# Designing a minibinder against an archaeal thioredoxin family protein

A tryptophan on a strand of the target offers its broad ring to a binder, beside an exposed strand edge and a helix bearing two adjacent arginines. The target is a thioredoxin family protein from a Candidatus Woesearchaeota archaeon, and the binder is a 90-residue miniprotein.

Target sequence: MRWEIIIGLMLMAGCTTTAGTVDSEKKSPAREDSFGLPIKNPTVDKLEILHFHATNQCYSCITVGKYAEETVNTYFADEVKSGRIVFAHVNGELPENSELVRRYGATGSSIWLGIYKGEDFEAEQNINVWYKIGDKKDYMDYFKGVIEGKLYG

Starting binder: QFRPRIIDISQDDNILTVDMESDLDPAEVRRQFERLIRQNLPDARGLEAEQFRLRERPGEIPRIQIQMRFRSSDDARRIRDALRAERRRQ

Predicted starting complex, target first:
Amino acid sequence: MRWEIIIGLMLMAGCTTTAGTVDSEKKSPAREDSFGLPIKNPTVDKLEILHFHATNQCYSCITVGKYAEETVNTYFADEVKSGRIVFAHVNGELPENSELVRRYGATGSSIWLGIYKGEDFEAEQNINVWYKIGDKKDYMDYFKGVIEGKLYG
Amino acid sequence: QFRPRIIDISQDDNILTVDMESDLDPAEVRRQFERLIRQNLPDARGLEAEQFRLRERPGEIPRIQIQMRFRSSDDARRIRDALRAERRRQ
């Protein structure tokens, strides 16, 4: 498996277009998922946070995973202990990890969030973390907000 | 040949968002999308997807969404047009 890391070519993450219009006055209609489809199960059963990486890692590749792991362990220790959040560094060059790499569509050092809602699985890459590896506090504040958004909505 | 079924293509200036269905592994979908870009923008080396999302739900074909920021709206338009041509073949 070939790994490519494009550091410094990371474009600013665009805003995810806000899914759905919220009626702020009363109970809102059923929300839509990130694909604009009705949500069947809004309860998040498990969140996987995966740092895919190569065997040989540059400083930035190590840092992006280190700050993600530290965010999880600092702010979500209870969820890690219960198994509701799983964090892992995944060497995508190892054959035993090839199925996981294929499932997520990972193509290099990257941070992914996999969200289990009943029988549904959603995943997304978070590219914004790359723009924050120069400032640990900024990274961790941002990523904490991302995780809270996935868990609680 | 581009095998993912194209559901929606939207452009906002230099950002293209493509929504697809496919039974292919997400890695293969990404590879085919990148190949389509290389075929239509030979000088577009080093582009990275700004967003890559997937959803799996039993009984439904998996959904994949790619958001790509191009150097210009003209480059995004060229890829949009290539994707529209592929969609018409589907």

All structures and outcomes here come from computed models of the interface, not from measurements. Each variant makes substitutions in the baseline, the best binder so far.

## Ala27→Ser + Phe52→Met + Gln67→Lys

Problem: Ala27, in the binder's first helix, grazes target Arg102 and Gly105. Phe52, on its third strand, rests on target Trp112 and pairs backbones with Gln125. Gln67, on its fourth strand, has no steady partner. What follows from replacing them?

Solution: The variant is predicted to bind more tightly and becomes the baseline. Ser27 forms a backbone hydrogen bond with target Arg102, Met52 adds target Gly105 to the existing contacts, and Lys67 reaches target Trp3 and Ile7. Any of these gains could contribute.

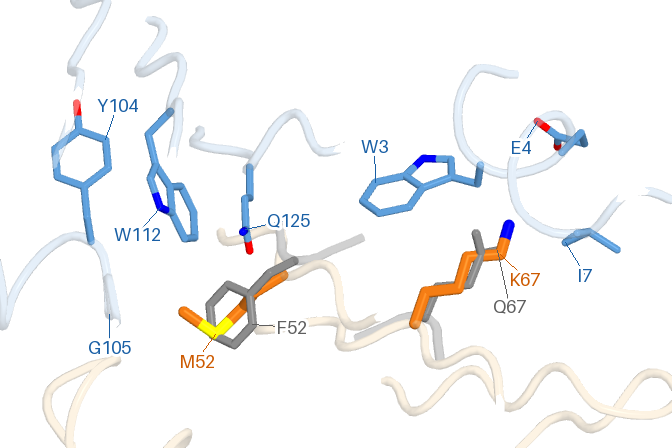
Phe52→Met and Gln67→Lys, with old side chains gray, new ones orange, and target residues including Trp3, Ile7 and Trp112 blue. The close-ups each come from a single predicted structure, whose polar contacts are dashed; a bond that most other predictions lack is treated as absent in the text.

## Ile15→Tyr + Met52→Phe

Problem: Ile15, on the second strand, makes no lasting target contact, while Met52 touches target Gly105 and Trp112. How do aromatic replacements fare?

Solution: They are predicted to be harmless, and the baseline stays. Tyr15 finds no partner. Phe52 keeps target Trp112 but not Gly105, suggesting that either hydrophobic side chain can serve here.

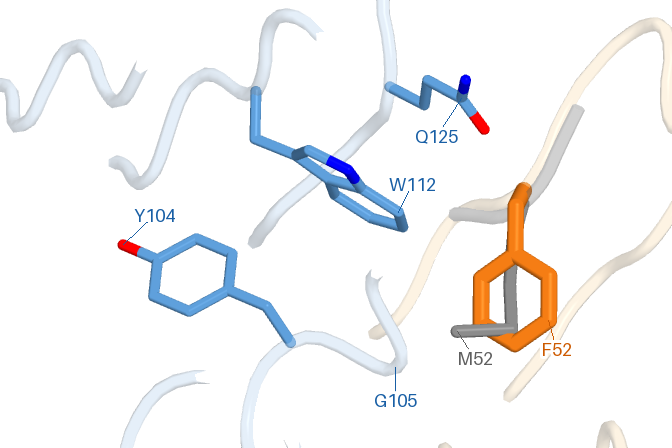
Met52→Phe beside target Gly105, Trp112 and Gln125.

## Asp25→Ala + Gln51→Ser

Problem: Loop residue Asp25 forms a salt bridge with target Arg102. Gln51, on the third strand, hydrogen-bonds to the backbone of target Gln125 and touches Ile127. What does shortening both do?

Solution: Predicted binding weakens. Ala25 still touches the arginine but cannot pair with its charge, and Ser51 hardly reaches its partners. Either loss may be responsible.

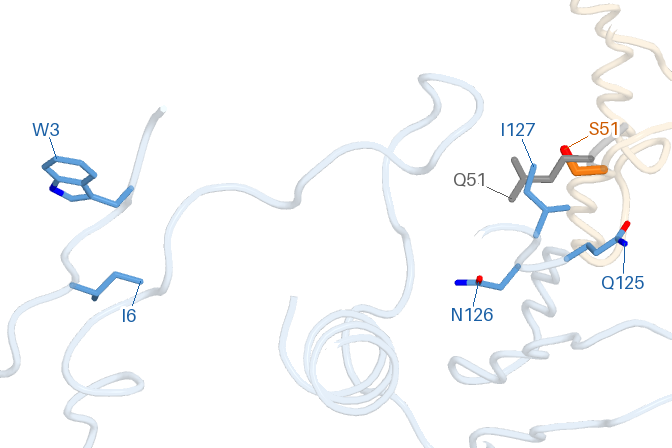
Gln51→Ser near target Gln125 and Ile127.

## Ser27→Ala + Glu56→Arg

Problem: Ser27 bonds to the backbone of target Arg102. Glu56, on the third strand, forms a salt bridge with target Arg103 and lies against Phe121. What is the effect of this pair?

Solution: It is predicted to be harmful. Ala27 loses its hydrogen bond, and Arg56 retains only a backbone bond to target Phe121. Repulsion from target Arg103 is plausible, though neither substitution is tested alone.

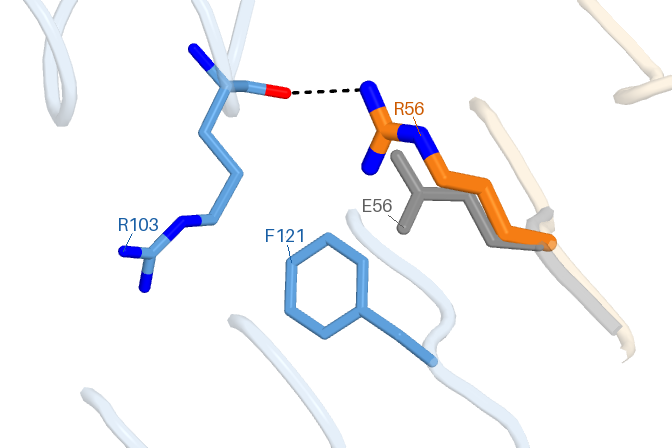
Glu56→Arg with target Arg103 and Phe121.

## Leu47→Phe + Gln51→Glu + Glu56→Gln

Problem: Loop residue Leu47 has no steady partner, Gln51 meets target Gln125 and Ile127, and Glu56 pairs with target Arg103. Does adding a ring and moving a charge matter?

Solution: Predicted binding is about the same, so nothing is kept. Phe47 stays unengaged, Glu51 holds only target Ile127, and Gln56 gives up the salt bridge, which therefore seems dispensable.

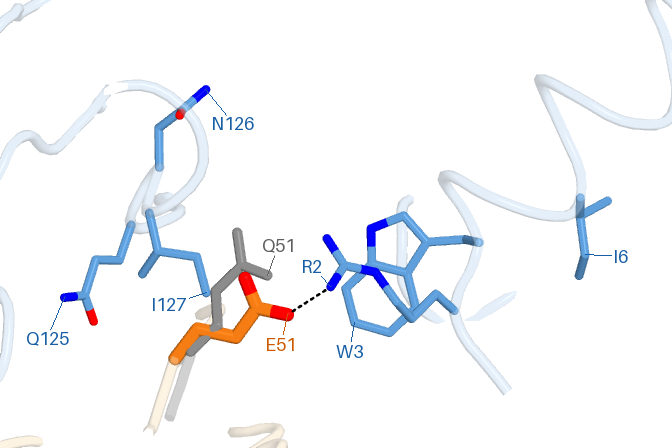
Gln51→Glu near target Gln125, Asn126 and Ile127.

## Met52→Phe + Leu54→Ile + Lys67→Gln

Problem: Leu54, midway along the third strand, nestles among target Tyr104, Phe121 and Ala123. Met52 touches target Gly105 and Trp112, and Lys67 meets target Trp3 and Ile7. What happens when all three change?

Solution: The variant is predicted to bind more weakly. Ile54 loses target Phe121, Phe52 loses target Gly105, and Gln67 moves to target Val22. Isoleucine's branching next to the backbone may fit poorly, but the two reversions could also matter.

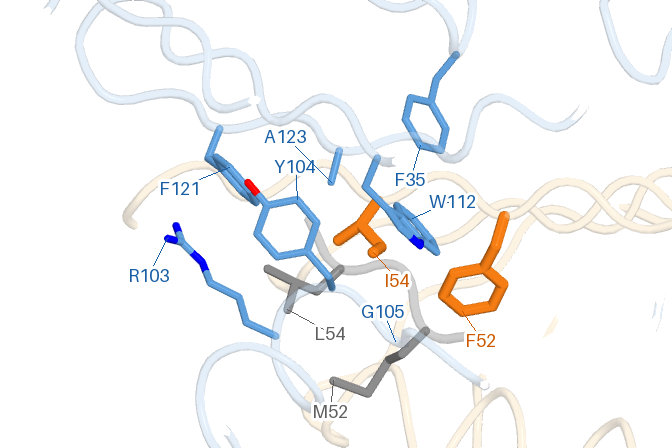
Leu54→Ile and Met52→Phe among target Tyr104, Trp112, Phe121 and Ala123.

## Ile15→Tyr

Problem: Ile15 lacks a steady target contact. What does tyrosine do there by itself?

Solution: The substitution is predicted to be harmless and is not retained. Tyr15 also makes no lasting contact, probably because it lies outside the working interface.

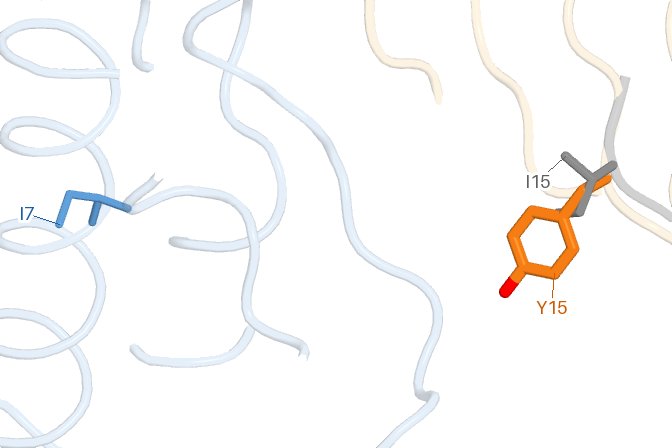
Ile15→Tyr with target Ile7.

## Glu56→Asp + Lys67→Trp

Problem: Glu56 engages target Arg103 and Phe121, and Lys67 touches target Trp3 and Ile7. How do a shorter acid and a bulky ring compare?

Solution: Predicted binding changes little, and the baseline stands. Asp56 keeps just the backbone bond to target Phe121, while Trp67 finds target Ile127 as the binder shifts. Both positions appear adaptable.

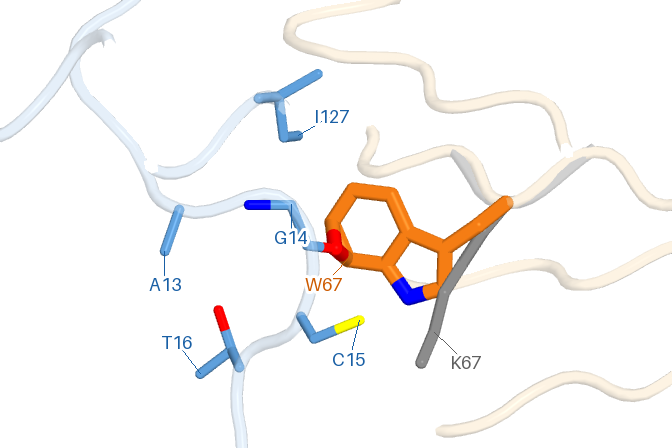
Lys67→Trp near target Cys15 and Ile127, with the old binder overlaid on the new pose.

## Arg55→Ile + Gln65→Tyr + Arg69→Leu

Problem: Arg55, on the third strand, forms a salt bridge with target Asp33 and touches Phe35 and Glu122. On the fourth strand, Gln65 meets target Phe35 and Arg69 hydrogen-bonds to target Tyr131. What do less polar residues bring?

Solution: Much weaker binding is predicted. Ile55 keeps only target Glu122 and Leu69 disengages, although Tyr65 contacts target Phe35 and Leu37. Binder Arg63 also leaves target Phe35, so poorer coverage of that ring may compound the lost polar bonds.

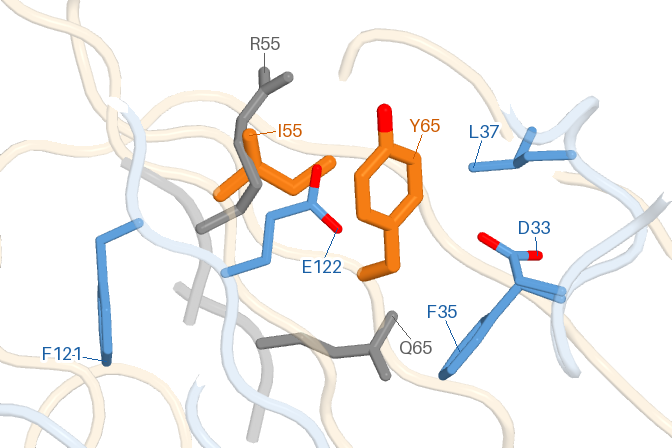
Arg55→Ile and Gln65→Tyr with target Asp33, Phe35, Leu37 and Glu122.

## Met52→Lys + Leu54→Trp + Arg57→Tyr

Problem: Met52 lies against target Trp112, and Leu54 against target Tyr104 and Phe121. Loop residue Arg57 forms a salt bridge with target Asp120. How does this trio fare?

Solution: It is predicted to be very harmful. The binder cannot be placed reliably, so its new contacts are unknown. A charge beside the target's tryptophan and extra bulk at position 54 might disrupt the strand pairing.

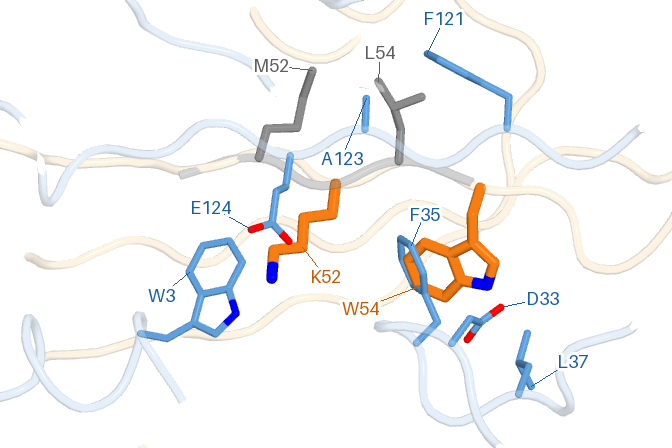
Leu54→Trp and Met52→Lys overlaid on the earlier pose, near target Phe35, Phe121 and Ala123.

## Arg31→Ala + Glu56→Gln

Problem: Arg31, in the first helix, has no steady partner, whereas Glu56 pairs with target Arg103. What if both charges go?

Solution: The pair is predicted to be harmless, and the baseline is unchanged. Ala31 makes no lasting contact, and Gln56 still holds target Phe121. Again, the salt bridge looks optional.

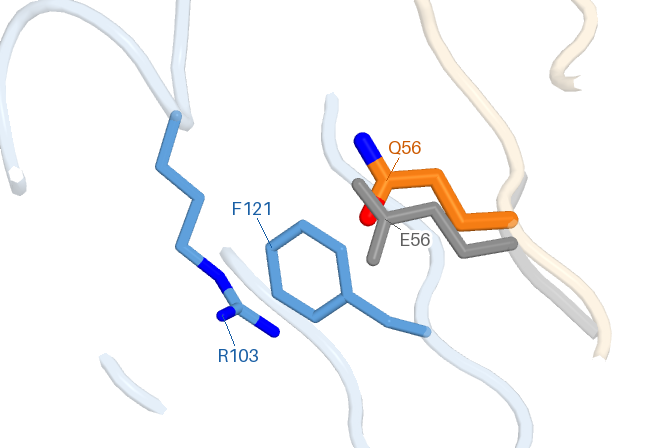
Glu56→Gln beside target Arg103 and Phe121.

## Leu54→His

Problem: Leu54 sits among target Tyr104, Phe121 and Ala123. What does a polar ring do here?

Solution: It is predicted to be helpful and enters the baseline. His54 loses target Phe121 but keeps Tyr104 and Ala123, and adds hydrogen bonds to the backbone of target Arg103 and Tyr104. Histidine probably fills the space while satisfying polar groups that leucine cannot.

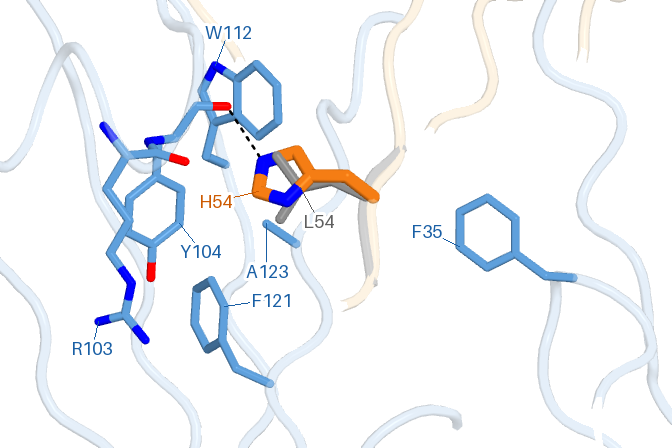
Leu54→His near target Arg103, Tyr104 and Ala123, with the old binder overlaid on the new pose.

## Arg30→Asn + His54→Asp

Problem: Arg30, in the first helix, hydrogen-bonds to target Gly105 and Gln125 and touches Thr107. His54 bonds to target Arg103 and Tyr104. How do smaller polar residues perform?

Solution: Predicted binding is far weaker, and no trustworthy arrangement emerges. Asparagine may lack the reach, and aspartate may bring a negative charge near backbone oxygens.

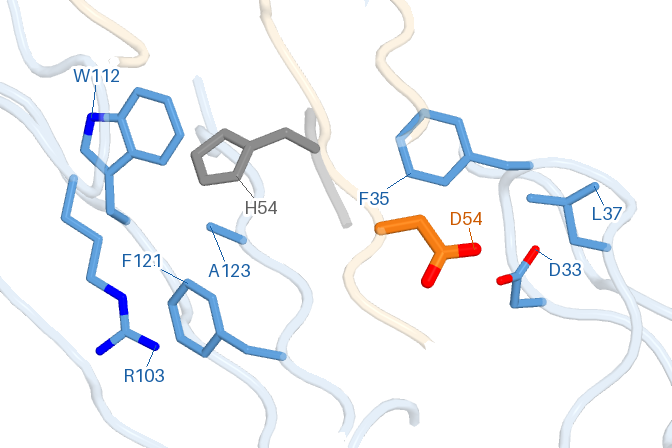
His54→Asp overlaid on the earlier pose, near target Arg103, Phe121 and Ala123.

## Arg30→His

Problem: Arg30 spans target Gly105, Thr107 and Gln125. What happens when it alone changes?

Solution: The substitution is predicted to be very harmful, leaving the binder's position uncertain. Arginine's length and multiple hydrogen-bond donors seem necessary to bridge this target loop and strand.

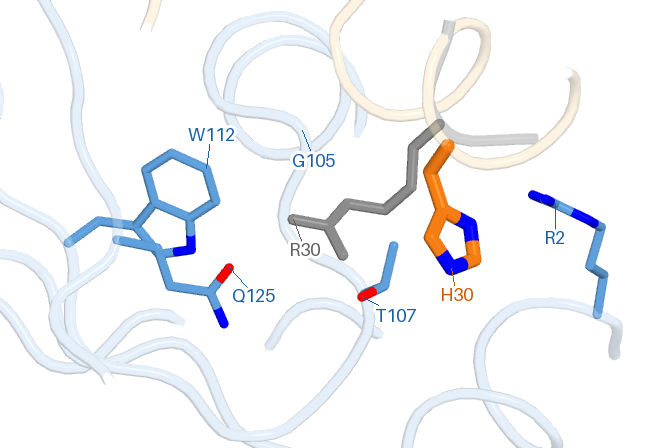
Arg30→His overlaid on the earlier pose, with target Gly105, Thr107 and Gln125.

## Met52→Ile + Lys67→Asn

Problem: Met52 touches target Trp112 and pairs backbones with Gln125, while Lys67 has no steady partner in this baseline. What do these replacements do?

Solution: The variant is predicted to bind much more weakly. Ile52 still meets the tryptophan but loses the backbone bond, and Asn67 remains unengaged. Isoleucine's branching may disturb the strand pairing, though its effect is not isolated.

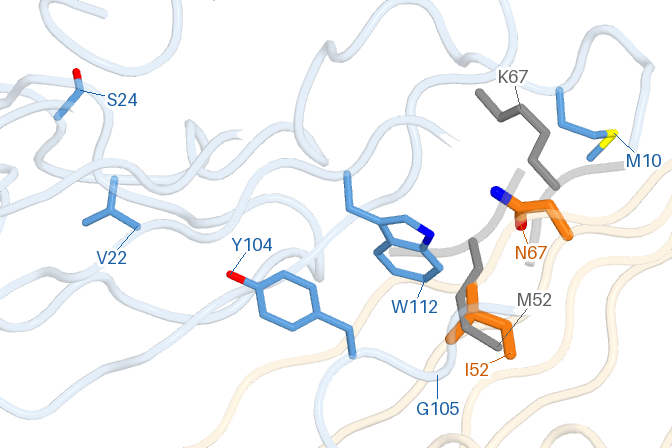
Met52→Ile and Lys67→Asn with target Val22, Gly105 and Trp112.

## Glu60→Lys

Problem: Loop residue Glu60 brushes target Lys40. Does reversing its charge matter?

Solution: Predicted binding holds roughly level, and the baseline stays. Lys60 has no steady partner, suggesting a peripheral position. Binder Arg55 loses target Asp33 and Phe35, and the contacts do not explain why that costs so little.

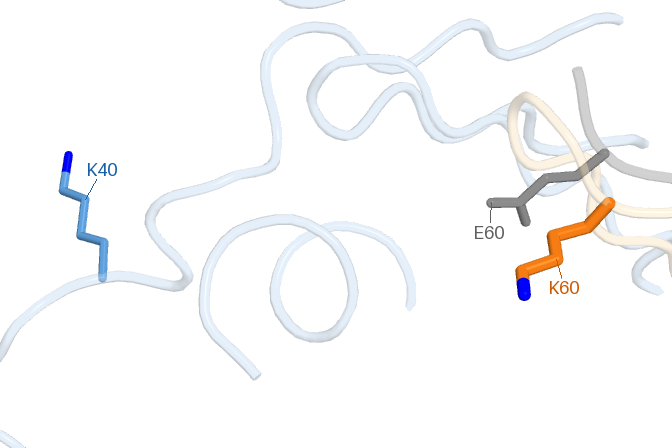
Glu60→Lys with target Lys40.

## Arg55→Phe + Glu56→Gln

Problem: Arg55 pairs with target Asp33 and touches Phe35 and Glu122, while Glu56 now contacts only target Phe121. What comes of making both neutral?

Solution: Tighter binding is predicted, and both substitutions join the baseline. Phe55 lies against target Phe35, Leu37 and Asp120, Gln56 keeps its backbone bond, and binder Arg53 gains a salt bridge with target Glu122. Earlier variants containing Gln56 changed little, so the new ring's fit to a hydrophobic patch is the likelier, though unproven, cause.

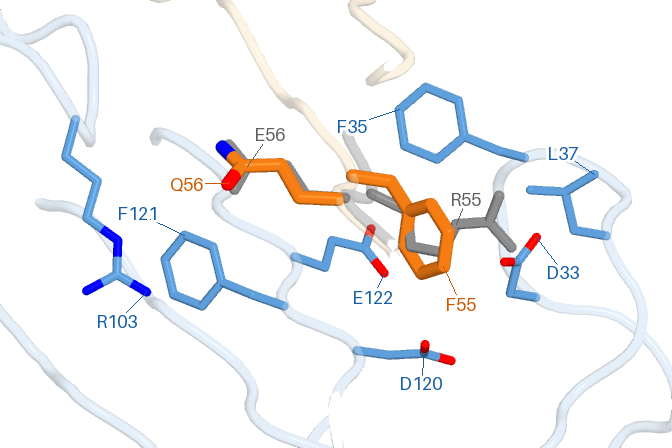
Arg55→Phe and Glu56→Gln among target Phe35, Leu37, Asp120 and Phe121.

## Pro26→Gln + Gln65→Ile + Met68→Gln

Problem: Pro26, in the first helix, touches target Arg103. On the fourth strand, Gln65 meets target Phe35 and Met68 has no steady target contact. How does this combination do?

Solution: It is predicted to be very harmful and is discarded. With no dependable placement, contacts cannot explain the result. Losing the proline or methionine might unsettle the binder's own fold.

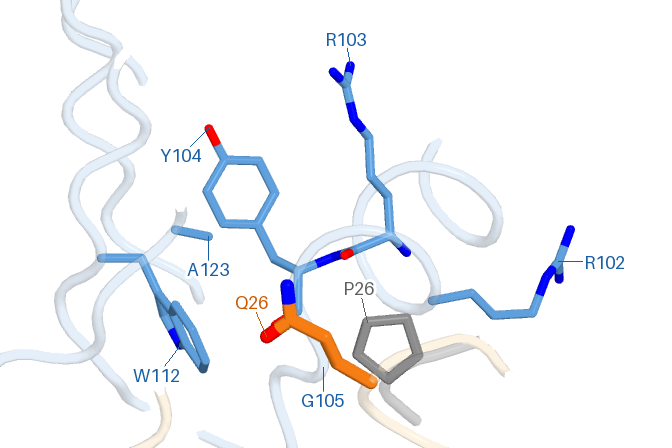
Pro26→Gln overlaid on the earlier pose, near target Arg102, Arg103 and Tyr104.

## What this target wants from a binder

The best design carries Ala27→Ser + Phe52→Met + Leu54→His + Arg55→Phe + Glu56→Gln + Gln67→Lys. It is predicted to bind far more tightly than the start, and its interface is modelled with confidence.

Final binder: QFRPRIIDISQDDNILTVDMESDLDPSEVRRQFERLIRQNLPDARGLEAEQMRHFQRPGEIPRIQIKMRFRSSDDARRIRDALRAERRRQ

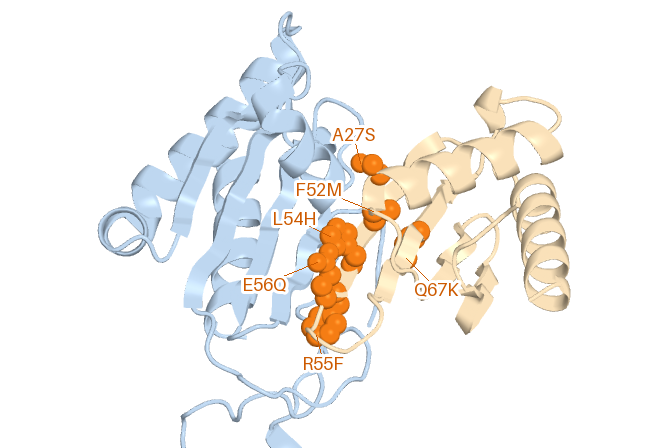
The final complex, with the target pale blue, the binder pale orange and side chains that differ from the start as orange spheres.

The predictions favor a binder strand whose backbone pairs with target Phe121, Ala123 and Gln125. Along it, they favor methionine or phenylalanine at 52 against target Trp112, histidine at 54 to bond with the backbone of target Arg103 and Tyr104, and probably an aromatic ring at 55 against target Phe35 and Leu37. On the binder's helix, Arg30 appears essential, with likely support from Ser27 and, beyond the helix, Asp25 and Gln51.

Binder positions 15 and 60 look tolerant, and 56 accepts an acid or an amide. The predictions argue against shortening Arg30. Less certainly, because these came with other substitutions, they disfavor isoleucine at 52, 54 or 55, lysine at 52, tryptophan or aspartate at 54, and arginine at 56.